# A helical minibinder against an anti-sigma factor antagonist

The target is an anti-sigma factor antagonist from Alphaproteobacteria. The site is a mostly helical surface, with hydrophobic side chains bordered by charged ones and an arginine on a neighboring loop.

Target sequence: MEYQVDVKEDVFEAKLSEKITFSDLDGFREMVKRMVASHSENNIVDLSAVEFIDSAGLGMLLLARDEISKTSANLTLRSPQGQVKRMFSVARFDQMFEIDNS

The binder has 67 residues and meets this site with two helices.

Starting sequence: LSRAEEFEARKNRLARRWHRGWRAAFRRFAETGSKARQKREVDRVGEDFHRGLREVEREEAEDEAAQ

The predicted pose of the binder on its target:
């Protein structure tokens, strides 16, 4: 997993790429800490460049949801594609997350 | 309830069980457990979820073929 962060006008955007698996846990947790520490009102995880996610990766997104829910901020998952979108359907993420499919 | 609704309900129950298991594995073991133990628990929870889902999907496909 690689990611790039862009912070503008109360929006924290993290664009993830490659694959999200258990080996990415430490890097993912650091990203969430940066997101919380930014105090942005809107937090976006852009998944448009993510090619693969496993069940561990889905669990990492649940961790982000839990951390952000302790604040007044929002979390949006953006543009899951292909295999990632299928995994989101299986895990019923539409019932737990705001998902922007633009 | 229709058959399709029954299969969807089973999938929802699997997802809820998986959500609880993930939270336990990530929160507890990330702060207090070994990384190796955390990986084993995460893998176990994931395997249980995928196994249950494969069974529901197989039964759903068999039911459709019998229709």
């Amino acid at each position: 997993m690689e990611y790039q962060v862009d912070v503008k006008e109360d929006v924290f955007e993290a664009k993830l790429s490659e694959k999200i698996t258990f080996s990415d846990l430490d890097g993912f947790r650091e990203m969430v800490k940066r997101m919380v520490a930014s105090h942005s009102e809107n937090n976006i995880v852009d998944l448009s460049a993510v090619e693969f996610i496993d069940s561990a990766g889905l669990g990492m997104l649940l961790l982000a949801r839990d951390e952000i829910s302790k604040t007044s901020a929002n979390l949006t998952l953006r543009s899951p594609q292909g295999q990632v979108k299928r995994m989101f359907s299986v895990a019923r993420f539409d019932q737990m997350f705001e998902i922007d499919n633009s | 309830l229709s058959r399709a609704e029954e299969f969807e309900a089973r999938k929802n129950r699997l997802a809820r069980r998986w959500h609880r298991g993930w939270r336990a594995a990530f929160r507890r073991f990330a702060e207090t457990g070994s990384k190796a133990r955390q990986k084993r628990e995460v893998d176990r929870v994931g395997e249980d979820f995928h196994r249950g889902l494969r069974e529901v999907e197989r039964e759903e496909a068999e039911d459709e073929a019998a229709q």

All structures and outcomes here are computed predictions, and real binding may differ. Each variant is made from, and compared with, the best design so far, called the current lead. Residues belong to the binder unless marked as the target's.

## Where the two helices meet the target

His19Val/Val42Asn/Leu53Tyr underperforms the starting design in silico. In the start, His19 on helix 1 touches target Leu62 and Met96 and hydrogen-bonds to the backbone of target Ala91. On helix 2, Val42 rests against target Phe22 and Ala56, and Leu53 against target Val90. The variant cannot be placed reliably on the target, and no single edit can be blamed.

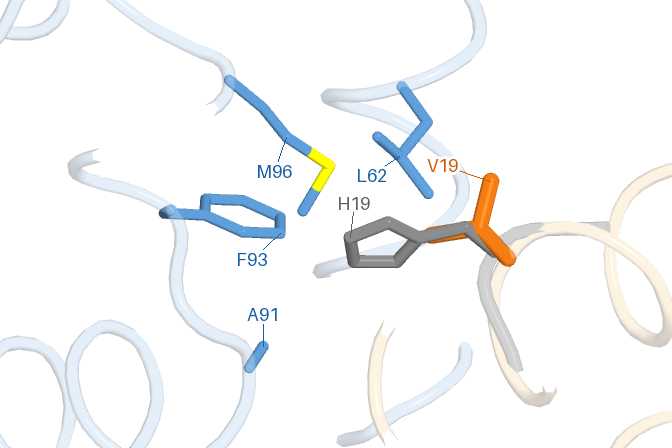
His19Val, with the old side chain in gray, the new one in orange, and target Leu62, Ala91, Phe93 and Met96 in blue. Each close-up shows one of several predicted models, with close polar atoms joined by dashes; the text counts only contacts that most of the models share.

His19Tyr alone is also expected to reduce affinity. Its binding geometry is uncertain, but the longer tyrosine may be unable to reproduce histidine's hydrogen bond to the target backbone while fitting beside target Leu62 and Met96.

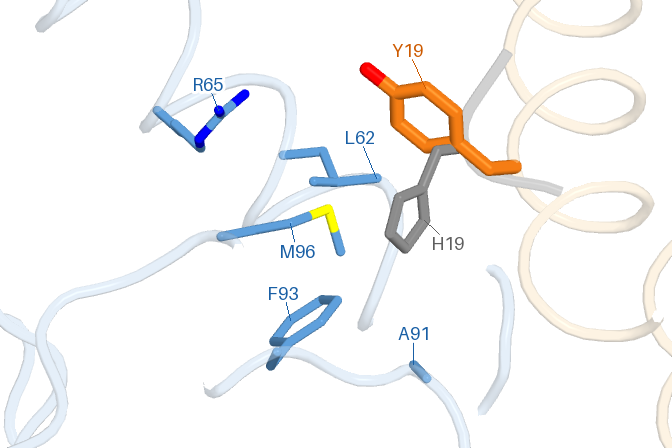
His19Tyr beside target Leu62, Arg65, Ala91 and Met96.

With Lys35Ile, on helix 2, predicted binding is far weaker. Lys35 forms a salt bridge with target Asp26, which a short, uncharged isoleucine cannot do. That loss is a plausible cause, although there is no dependable model of the new complex.

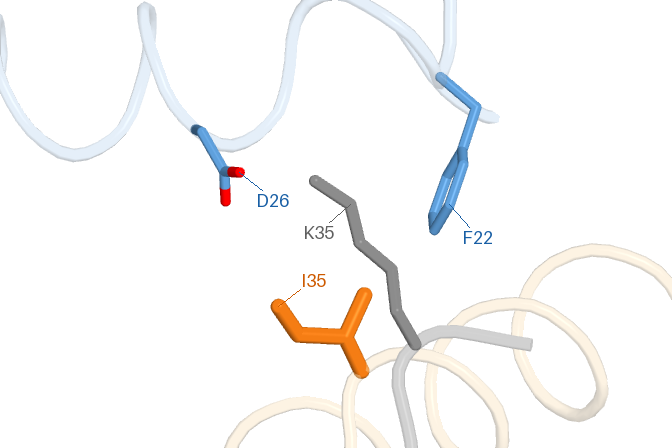
Lys35Ile near target Phe22 and Asp26.

The calculation strongly disfavors Ala15Glu/Arg23Lys/Gly46Asn. On helix 1, Ala15 lies against target Arg92, and Arg23 pairs with target Asp66 close to target Arg65. Gly46, on helix 2, grazes target Ser55. Enlarging two very small residues could crowd the interface, but the variant's placement is unresolved and the edits cannot be separated.

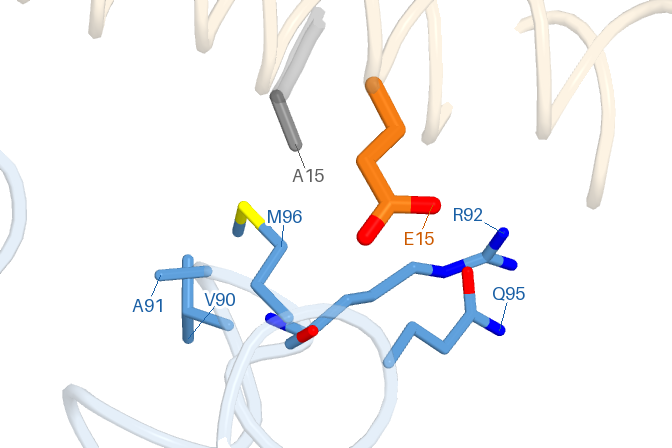
Ala15Glu with target Ala91, Arg92 and Gln95.

Lys39Met is expected to reduce affinity sharply. Lys39, on helix 2, lies against target Phe22, a contact that methionine should in principle suit. No trustworthy complex emerges, and the original contact does not explain the penalty.

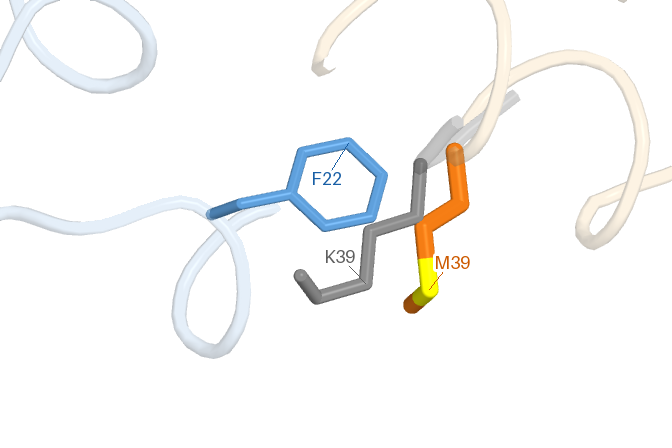
Lys39Met next to target Phe22.

Trp18Phe/Arg23Asp/Phe26His, all on helix 1, underperforms in silico. Trp18 originally covers target Ser55, Leu58, Gly59, Leu62 and Phe93, while Phe26 meets target Leu25 and Leu63. Aspartate at position 23 would put a negative charge near target Asp66, in place of a salt bridge. Repulsion may contribute, but with three edits and no reliable structure this remains a guess.

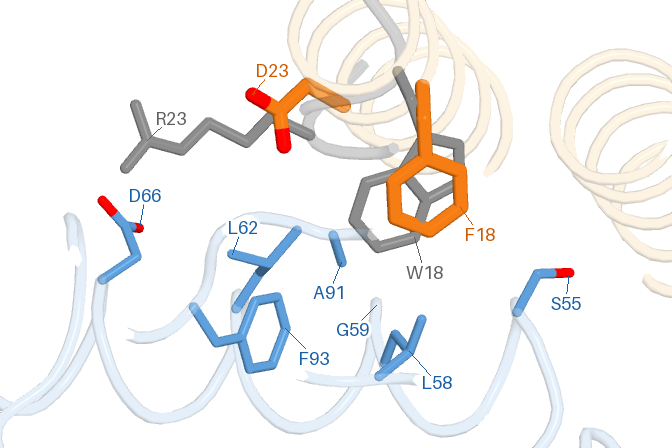
Trp18Phe and Arg23Asp facing target Ser55, Leu58, Leu62, Asp66 and Phe93.

Phe26His by itself also weakens predicted binding. The new ring's position is uncertain, but polar histidine is probably a poorer partner than phenylalanine for target Leu25 and Leu63. The starting design remains the current lead.

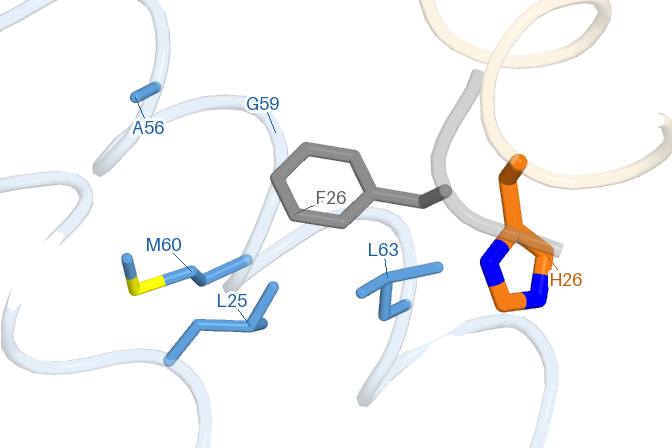
Phe26His among target Leu25, Gly59, Met60 and Leu63.

## Helix 2, from target Phe22 to target Val90

Gln38Leu is expected to enhance affinity greatly. Both side chains contact target Phe22, but leucine presents hydrocarbon where glutamine carries a polar amide, which likely makes burial against the ring more favorable. Farther along the helix, His50 loses its contact with target Met87. This variant becomes the current lead, and Leu38 is carried forward.

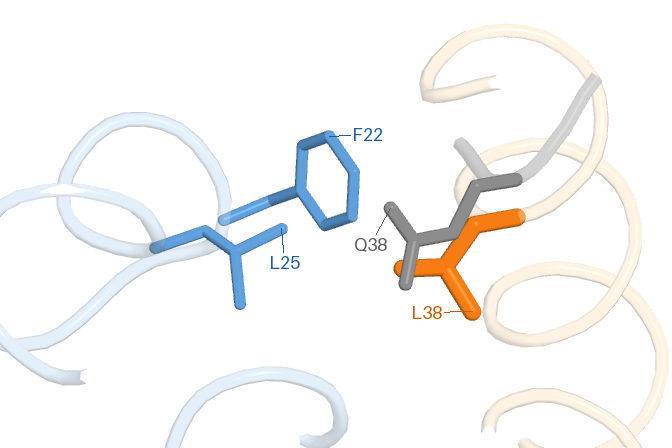
Gln38Leu beside target Phe22 and Leu25.

His50Phe leaves predicted binding essentially unchanged. His50 has no consistent partner in the current lead, whereas phenylalanine reaches target Met87 and Val90. The hydrophobic match looks sensible, yet added contact does not always bring a computed benefit. The current lead keeps His50.

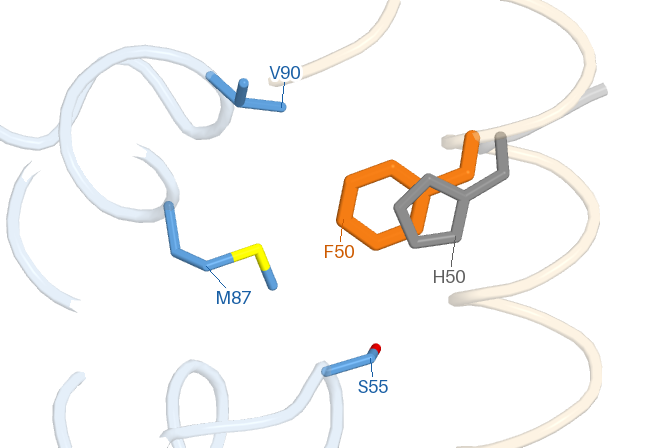
His50Phe with target Ser55, Met87 and Val90.

## The charged border and target Phe22

Lys11Arg/Arg23Met/Lys35Arg performs about as well as the current lead in silico. On helix 1, Lys11 only brushes target Arg92, while Arg11 lies against it, bringing like charges together. Met23 trades the salt bridge to target Asp66 for packing against target Leu62, Leu63 and Asp66, and removes a positive charge near target Arg65. Arg35 preserves the bridge to target Asp26.

Nearby, Trp22 gains contact with target Leu63, and Phe26 shifts from target Leu25 to target Arg29. Gains and losses may cancel, and none of these edits is kept.

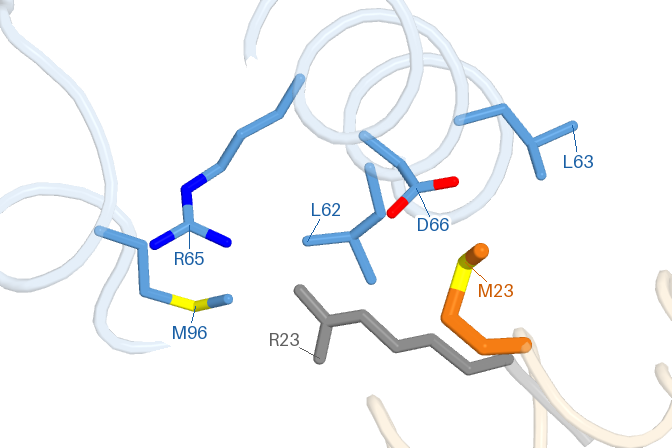
Arg23Met near target Leu62, Leu63, Arg65 and Asp66.

Asn12Asp/Phe29His/Lys39Leu is disfavored by the calculation. On helix 1, the hydrogen bond from position 12 to target Arg92 becomes a salt bridge, and position 29 still only skims target Arg29. Leu39 keeps the contact with target Phe22. These contacts offer no clear explanation. Losing Lys39 would fit the earlier methionine result, but that edit is not isolated here.

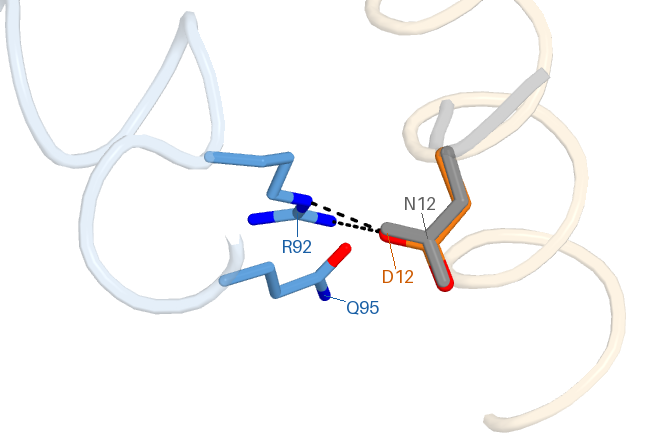
Asn12Asp beside target Arg92 and Gln95.

Predicted binding is much weaker with Glu8Gln. Early in helix 1, Glu8 forms a salt bridge with target Arg92, and glutamine replaces it with a hydrogen bond. Since the two side chains are nearly the same shape, the negative charge appears to be what matters.

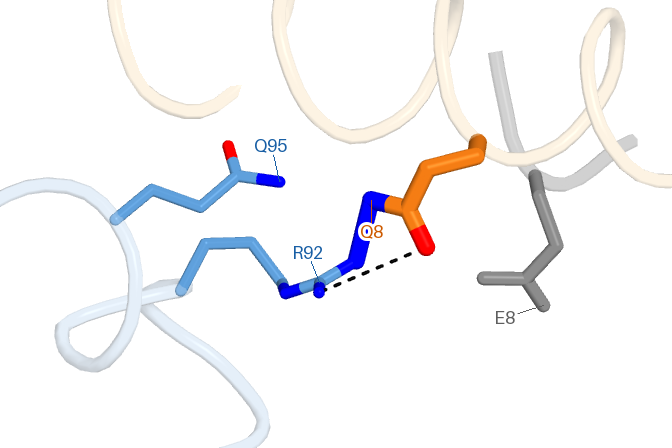
Glu8Gln facing target Arg92 and Gln95.

Arg23Gln underperforms the current lead in silico. Glutamine removes the like charge beside target Arg65 but reduces the salt bridge with target Asp66 to a hydrogen bond. Elsewhere, Asn12 gains a hydrogen bond to target Gln95, Trp18 reaches target Ala91, and the charge of Lys11 approaches target Arg92. The lost bridge may cost something in this setting, although the Met23 variant suggests that it is not essential.

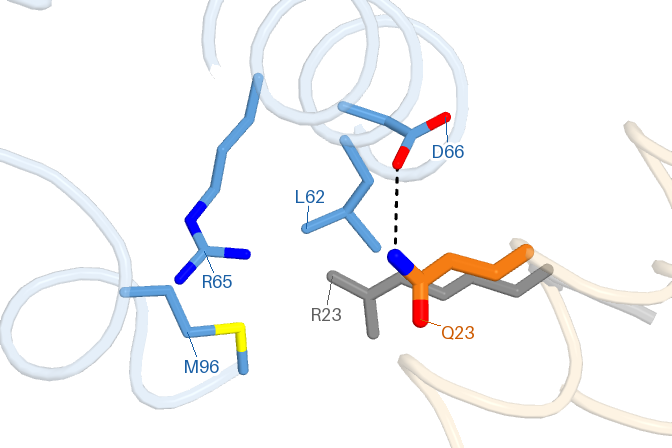
Arg23Gln with target Leu62, Arg65 and Asp66.

Val42Lys is heavily disfavored by the calculation. Valine sits on helix 2 against target Phe22, and lysine touches both that ring and target Ala56. Phe26 moves from target Leu25 to target Gly59 and Met60, and Asn12 hydrogen-bonds to target Gln95. The likely cost is stripping water from a charged group in a nonpolar spot. The Gln38Leu design is still the current lead.

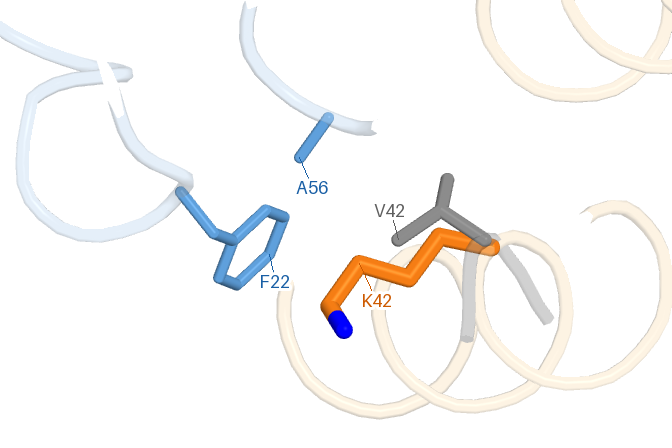
Val42Lys next to target Phe22 and Ala56.

## The central surface around target Gly59

Trp18Phe/Arg23Gln/His50Phe outperforms the current lead in silico. Phe18 keeps tryptophan's contacts with target Ser55, Leu58 and Leu62 and adds target Gly59, while giving up target Phe93 and a hydrogen bond to target Ser55. Gln23 hydrogen-bonds to target Asp66, and Phe50 meets target Met87 and Val90. His19 switches its hydrogen bond from target Ala91 to target Asp66, Trp22 gains target Met60, Phe26 leaves target Leu25, and Lys11 nears the like charge of target Arg92.

Alone, Arg23Gln is disfavored and His50Phe is neutral, so either the smaller ring at position 18 helps or the edits work together. No variant isolates Trp18Phe. All three edits pass into the new current lead.

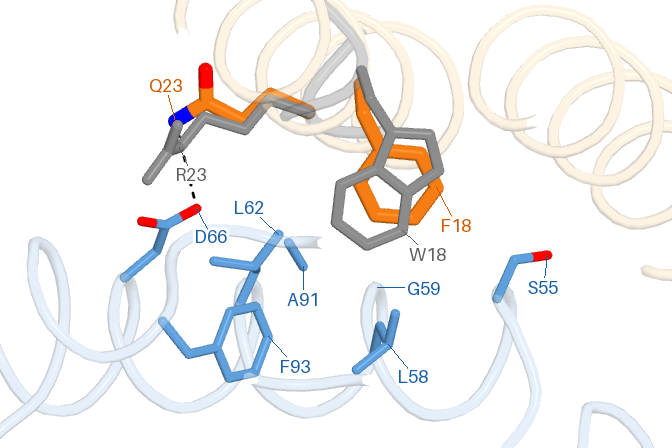
Trp18Phe and Arg23Gln along target Ser55, Leu58, Gly59, Leu62 and Asp66.

With Trp22Met, predicted binding is far stronger. Trp22, on helix 1, spans target Ala56, Gly59, Met60 and Leu63, whereas methionine lies over target Ser55, Gly59 and Leu62. Phe26 now reaches target Gly59 and Met60, and His19 regains its hydrogen bond to the backbone of target Ala91. Phe18 loses target Gly59, and Lys11 parts from target Arg92. A slim, flexible side chain may let the helix settle better than the rigid indole does. The edit is kept.

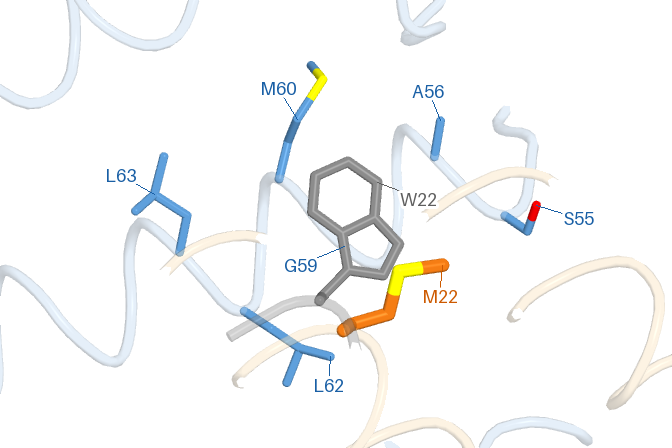
Trp22Met among target Ser55, Ala56, Gly59, Met60, Leu62 and Leu63.

## The interface as a whole

The best design overall carries Trp18Phe/Trp22Met/Arg23Gln/Gln38Leu/His50Phe. It far outperforms the start in silico, and its interface is predicted with confidence.

Final sequence: LSRAEEFEARKNRLARRFHRGMQAAFRRFAETGSKARLKREVDRVGEDFFRGLREVEREEAEDEAAQ

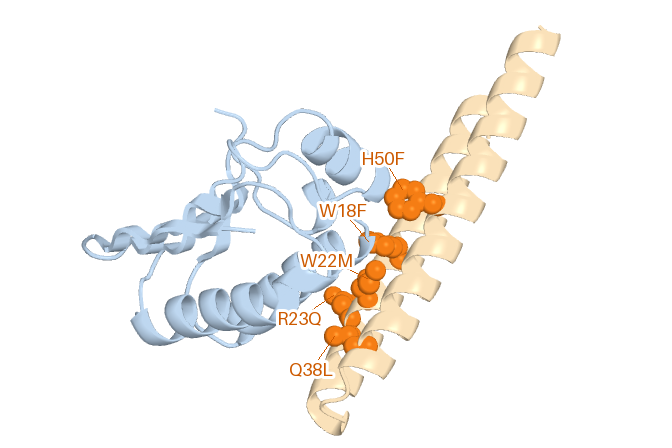
The final complex, with the target in pale blue, the binder in pale orange, and side chains that differ from the start as orange spheres.

The predictions favor a hydrophobic center of moderate bulk. On helix 1, Phe18, Met22 and Phe26 cover the target helix from Ser55 to Leu63, with methionine much preferred to tryptophan at position 22. His19 supplies a hydrogen bond to the target backbone. On helix 2, aliphatic Leu38 and Val42 suit target Phe22, while Phe49, Phe50 and Leu53 cover the patch around target Met87 and Val90, although Phe50 brings no clear gain alone.

At the border, the calculations favor a negative charge at position 8 for target Arg92, supported by contacts from Asn12 and Ala15, and a positive charge at position 35 for target Asp26. They also favor keeping Lys39, for unclear reasons, while the choice at position 23 depends on the accompanying edits. They argue against neutralizing position 8 or 35, placing lysine at 42, enlarging His19 to tyrosine, or using polar side chains such as histidine at 26 and glutamine at 38.